# Substitutions in a nanobody against a Deinococcus NifU family protein

The target was a SUF system NifU family protein from Deinococcus, involved in iron-sulfur cluster assembly.

Target sequence, possibly one domain of the protein: MLPESLAREIIASHQQRPRNVGPQPQAAHAERANPGCGDQVEVWAGQDGERLKLSFSGKGCAISQASASLMTVLLSGKTPQEAQVLAGQFRAMVLGEAAPAPELGDLAALSGVSRLLSRRRCALLAWDALEDALQQA

Starting nanobody (VHH): QVQLVESGGGLVQPGRSLRLSCAASGYTFDIIVTAWYRQAPGKQRELVASISSSGSTYYADSVKGRFTISRDNGKNTVYLQMNSLKPEDTAVYYCNVPLLGYWGQGTQVTVSS

Numbering runs sequentially along each chain and follows no antibody scheme. Structures were predicted, and each substitution's effect on binding was judged by computation, without experimental measurement.

The site joined two stretches of the target. One was the N-terminal loop and helix, with nonpolar L2, P3, L6 and I10. The other included P102, G105, A108 and the acidic D106. At the start, the binder's CDR2 serines S52, S53 and S54 hydrogen-bonded to target D106, while CDR1 and CDR3 supplied nonpolar contacts. Each trial was compared with its parent, the best design up to that point.

## Trial 1: Y58->L

The CDR2 substitution Y58->L ranked lower than the parent. Tyrosine had rested against target S5 and L6, whereas the leucine variant could not be placed reliably, leaving the cause unclear. Y58 stayed.

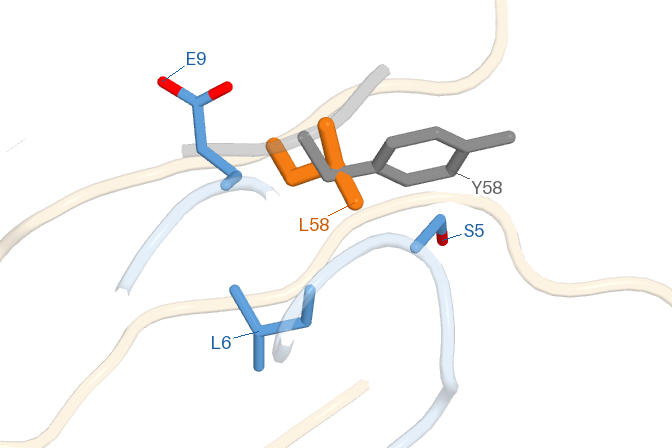
Y58->L beside target S5, L6 and E9, with the old side chain gray, the new one orange and target residues blue. In every panel, a dashed line is a polar contact in that particular model; the description keeps to bonds found in a majority of the models.

## Trial 2: S54->D

With S54->D in CDR2, the design ranked lower and was set aside. Serine had hydrogen-bonded to target H14 and D106. No dependable pose emerged for aspartate, but repulsion between its carboxylate and that of D106 is a plausible cause.

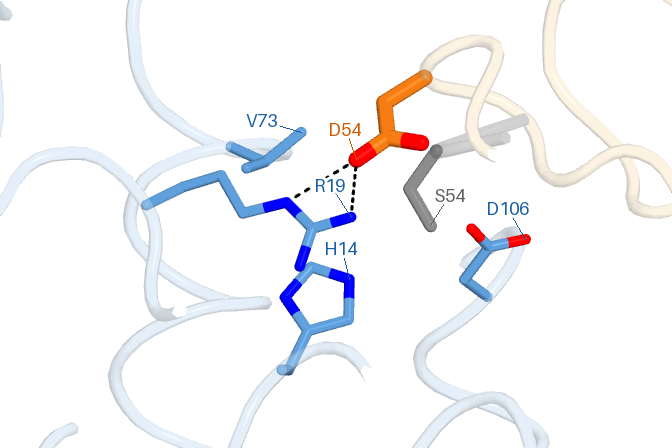
S54->D with target H14, R19, V73 and D106.

## Trial 3: T57->L

T57->L, also in CDR2, ranked higher and entered the parent. Both threonine and leucine only grazed target E9, and binder V33 lost its contact with target L6. These contacts did not explain the gain.

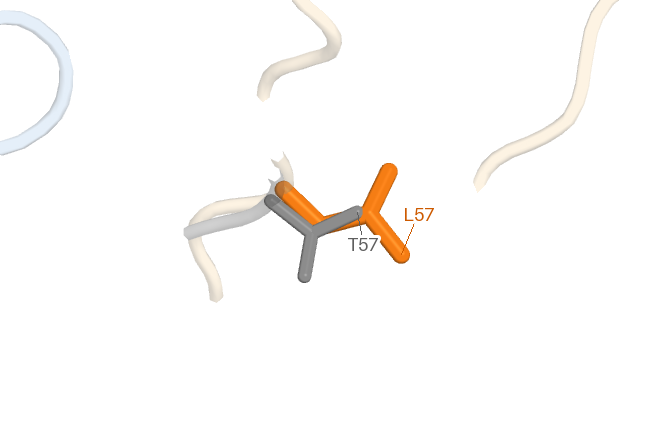
T57->L, with no target residue near enough to draw.

## Trial 4: Y58->M

The Y58->M variant ranked far lower and was discarded. In this parent, the tyrosine lay against S5, L6 and E9 on the target helix. Flexible methionine may have fitted that surface poorly, although its placement was too uncertain to tell.

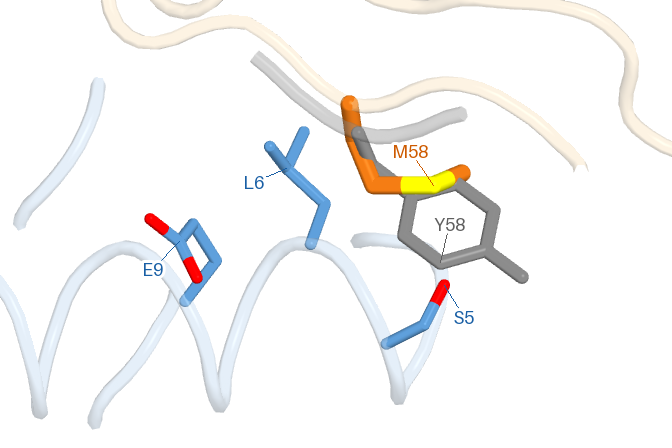
Y58->M with target S5, L6 and E9.

## Trial 5: I51->N

I51->N in CDR2 ranked lower, so isoleucine remained. It had made no consistent target contact, and the variant lacked a reliable pose. This position usually faces the nanobody's core, so a polar amide may have weakened the loop's support.

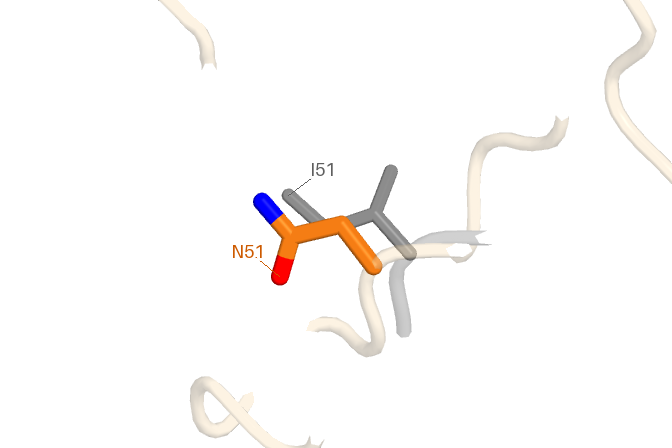
I51->N, with no target residue within drawing range.

## Trial 6: S54->Q

S54->Q ranked higher and was carried forward. The parent's serine had hydrogen-bonded to target D106 through both backbone and side chain. Glutamine kept the backbone bond, lay against target V73 and D106, and hydrogen-bonded to target H14. Its longer, neutral side chain probably reached more of the surface without the charge that aspartate had brought near D106.

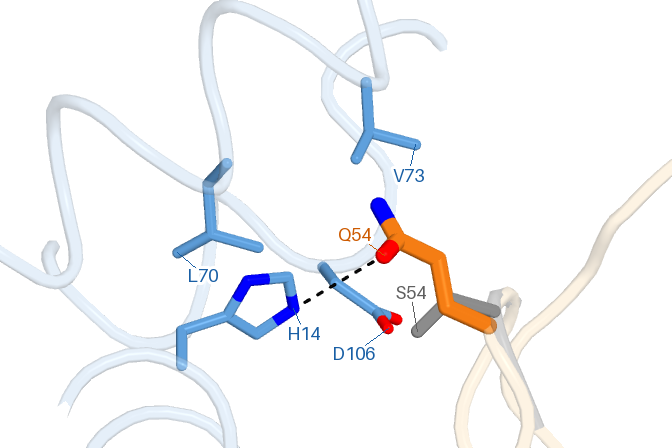
S54->Q with target H14, L70, V73 and D106.

## Trial 7: V33->I

In CDR1, V33->I ranked higher, joining L57 and Q54 in the parent. Both side chains touched target L2. With no new partner gained, isoleucine's extra carbon may simply have filled this nonpolar contact more snugly.

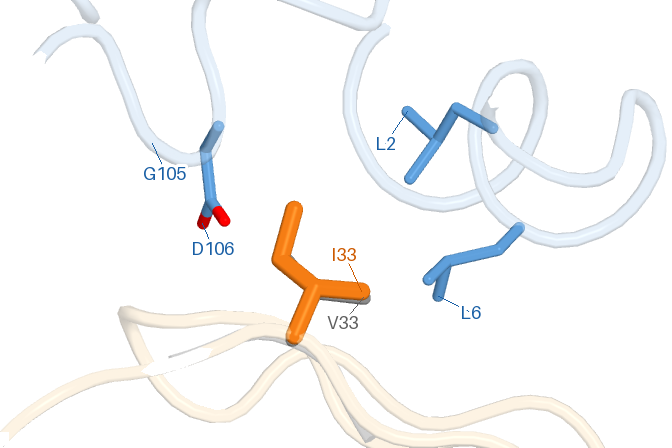
V33->I with target L2, L6, G105 and D106.

## Trial 8: Y58->L

Repeated on the updated parent, Y58->L ranked far lower and was dropped. Leucine met target S5 and L6 as tyrosine had, but binder S52 lost its contact with target L6. This suggested that CDR2 sat differently on the helix.

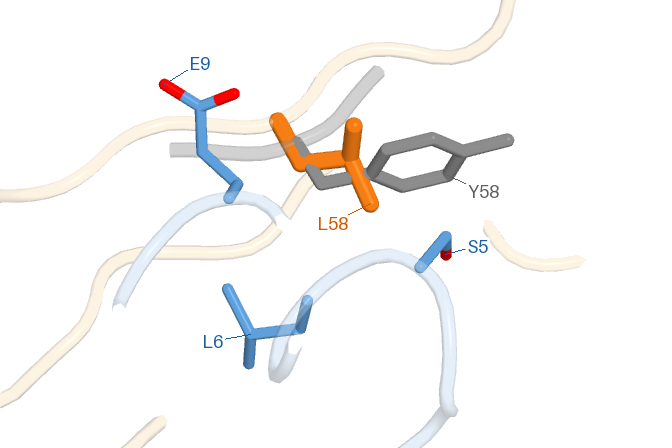
Y58->L on the updated parent, with target S5, L6 and E9.

## Trial 9: S50->I

S50->I, at the start of CDR2, ranked lower. Serine had only brushed target L6, while isoleucine pressed against P3 and L6. Binder I32, S53 and Y58 gained contacts with target P102, G105 and P3, respectively. However, binder S52 lost target L6 and I10, and binder S56 also lost I10. The added bulk may have tilted CDR2 away from the helix, costing more than the new contacts returned. S50 was retained.

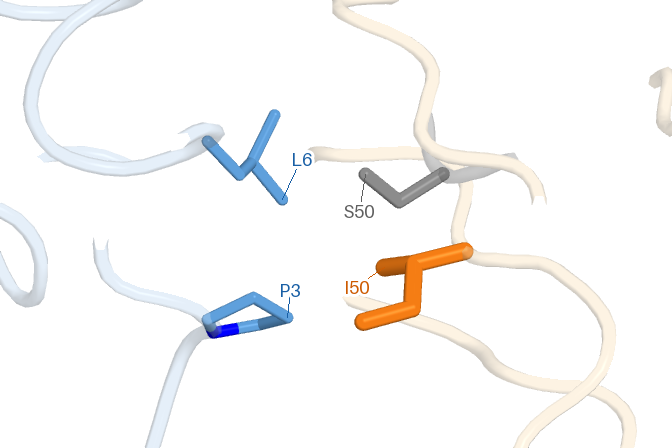
S50->I with target P3 and L6.

## Trial 10: S52->L

The design with S52->L in CDR2 ranked far lower and was not kept. Leucine preserved the contacts with target L6 and I10 but lacked serine's hydrogen bond to D106. Binder Q54 also lost its backbone bond and packing with D106, and binder S56 parted from I10. New contacts from binder I32 and S53 to target P102 and G105 did not compensate. A small hydroxyl-bearing residue here probably helped organize the loop around D106.

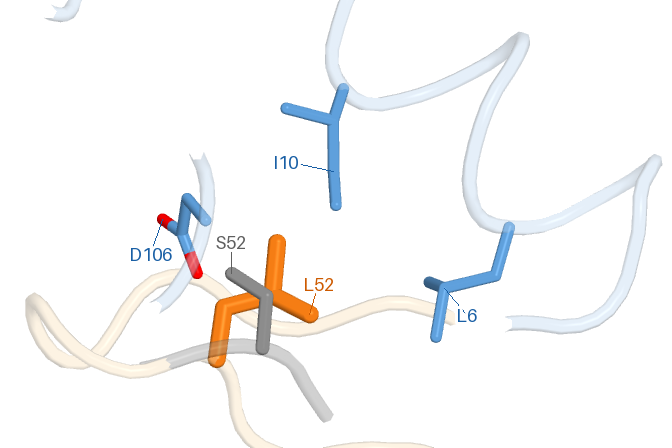
S52->L with target L6, I10 and D106.

## Trial 11: S56->G

S56->G in CDR2 ranked far lower, leaving the parent unchanged. Serine had leaned on target I10, and the glycine variant had no trustworthy placement. Glycine removes the side chain and frees the backbone, which may have loosened the loop.

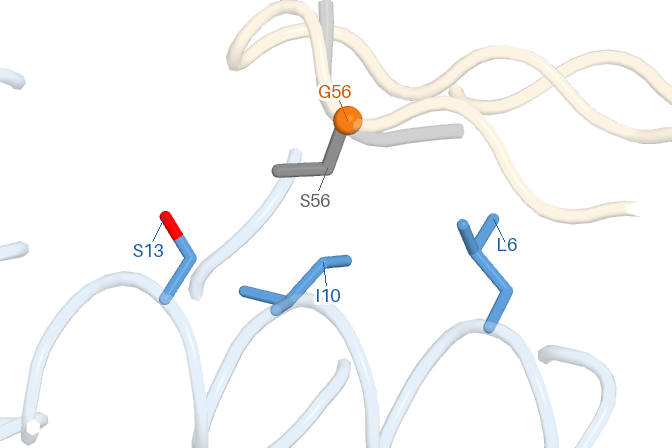
S56->G laid onto the parent's pose, with target L6, I10 and S13.

## Trial 12: S53->N

After S53->N in CDR2, the design ranked far lower, and serine stayed. S53 had been hydrogen-bonded to target D106, with both residues' backbones taking part. Asparagine is also polar, but its larger amide may not have matched that geometry. Its contacts could not be established.

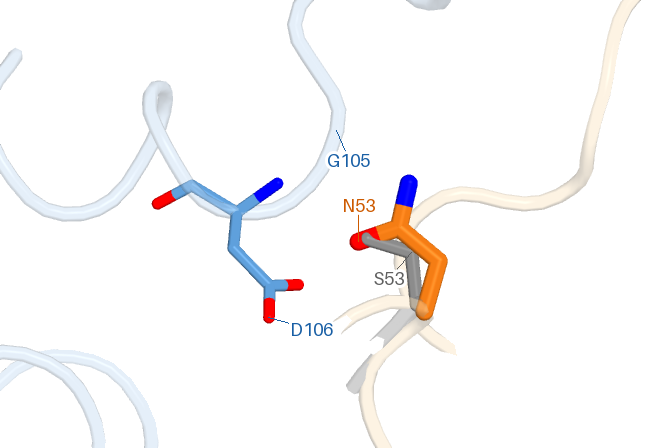
S53->N superimposed on the parent's pose, with target G105 and D106.

## Trial 13: L99->F

The CDR3 substitution L99->F ranked far lower and was rejected. Leucine had nestled against target P102, G105 and A108. Phenylalanine kept P102 and A108 and reached target M1 and P100, but left G105, while binder S52 lost target L6. The rigid ring may have been too large to sit where leucine had.

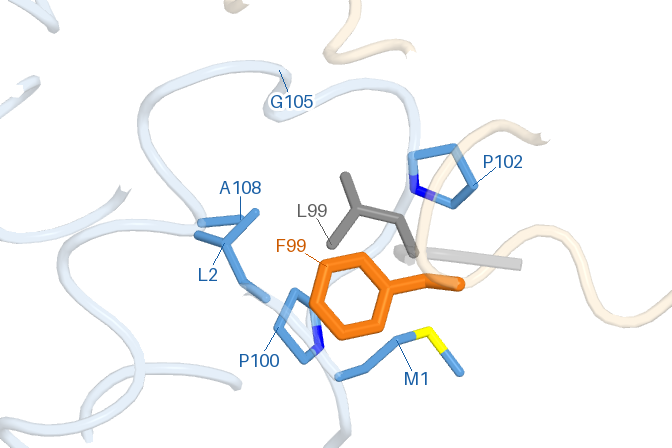
L99->F with target M1, L2, P100, P102, G105 and A108.

## Trial 14: S52->P

S52->P ranked far lower and went no further. Serine had touched target L6 and I10 while hydrogen-bonding to D106. Proline cannot donate that bond and also constrains the backbone. Either could have mattered, but there was no reliable pose to inspect.

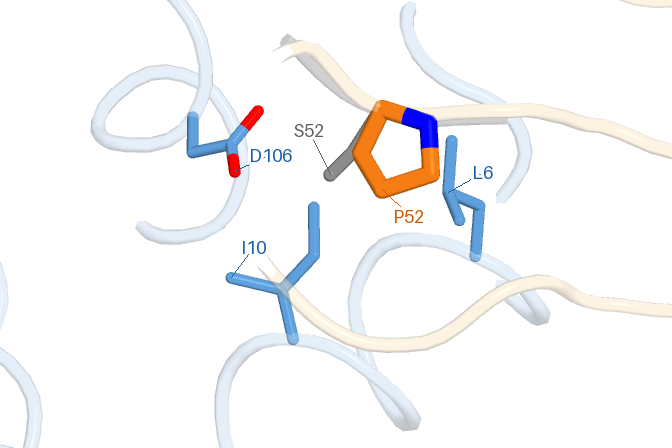
S52->P laid onto the parent's pose, with target L6, I10 and D106.

## Trial 15: Y58->V

Y58->V ranked higher and gave the new parent. Valine kept tyrosine's contacts with target S5 and L6 and added E9, although binder S56 lost target I10. Leucine had ranked far lower on the same parent, as had methionine on an earlier one, so hydrophobicity alone was no explanation. Valine's compact, beta-branched shape may have suited both its own strand and the facing helix.

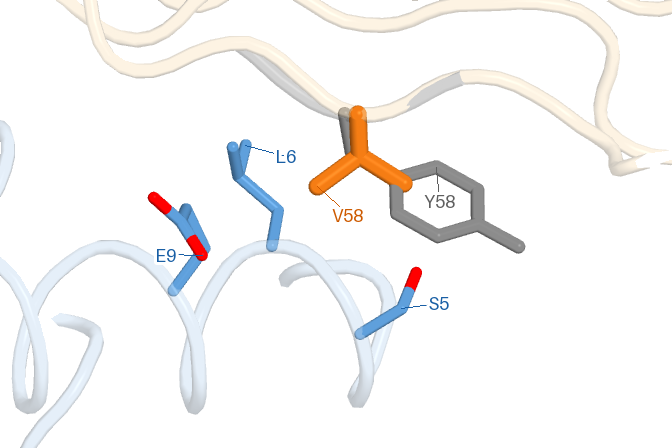
Y58->V with target S5, L6 and E9.

## Trial 16: S52->K

The S52->K variant ranked far lower, so the parent stood. Serine had still linked target L6, I10 and D106, while the lysine variant could not be positioned with confidence. Lysine can pair with aspartate, but it was probably too long for this space.

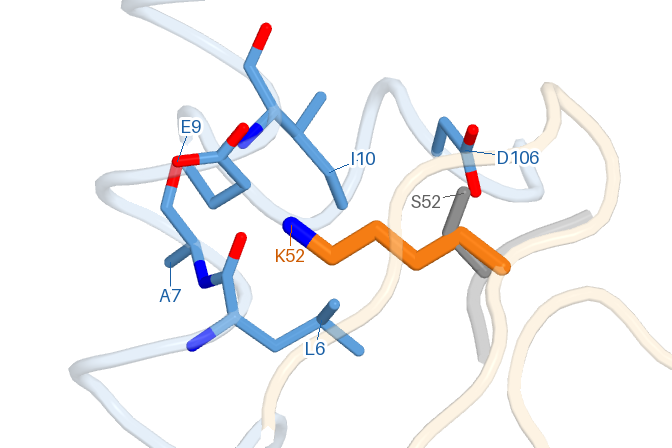
S52->K superimposed on the parent's pose, with target L6, A7, E9, I10 and D106.

## The final design

The best design carried V33->I, S54->Q, T57->L and Y58->V. It ranked far higher than the start, and its interface was predicted with confidence.

Final sequence: QVQLVESGGGLVQPGRSLRLSCAASGYTFDIIITAWYRQAPGKQRELVASISSQGSLVYADSVKGRFTISRDNGKNTVYLQMNSLKPEDTAVYYCNVPLLGYWGQGTQVTVSS

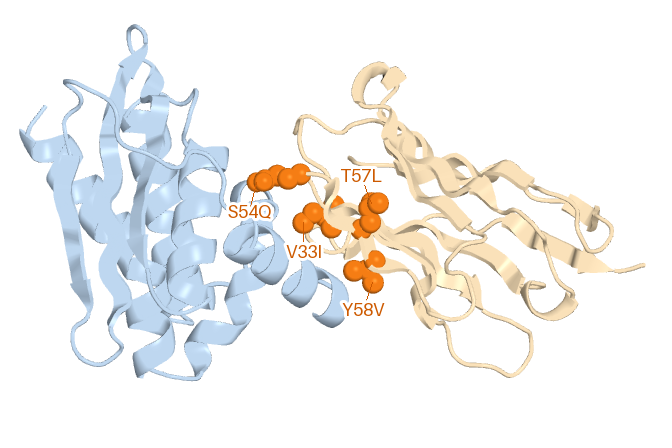
The final complex, with the target pale blue, the binder pale orange and the substituted side chains as orange spheres.

## What this target wants from a binder

The predictions favored a CDR2 that surrounded target D106 with neutral hydrogen-bond donors: serines at binder positions 52 and 53, and a glutamine at 54 long enough to reach target V73.

Around that polar center they favored nonpolar side chains of moderate size. Binder I33, L47 and P98 together covered target L2 and P3, and binder V58 met target S5, L6 and E9. Binder L99 spanned target L2, P102, G105 and A108, with binder L100 also on P102. Leucine was preferred to threonine at 57 for no evident reason.

The predictions disfavored larger residues or proline at 52, asparagine at 53, negative charge at 54, and leucine or methionine at 58. They also went against added bulk at 50 or 99, and against asparagine at 51 or glycine at 56, both of which may unsettle CDR2.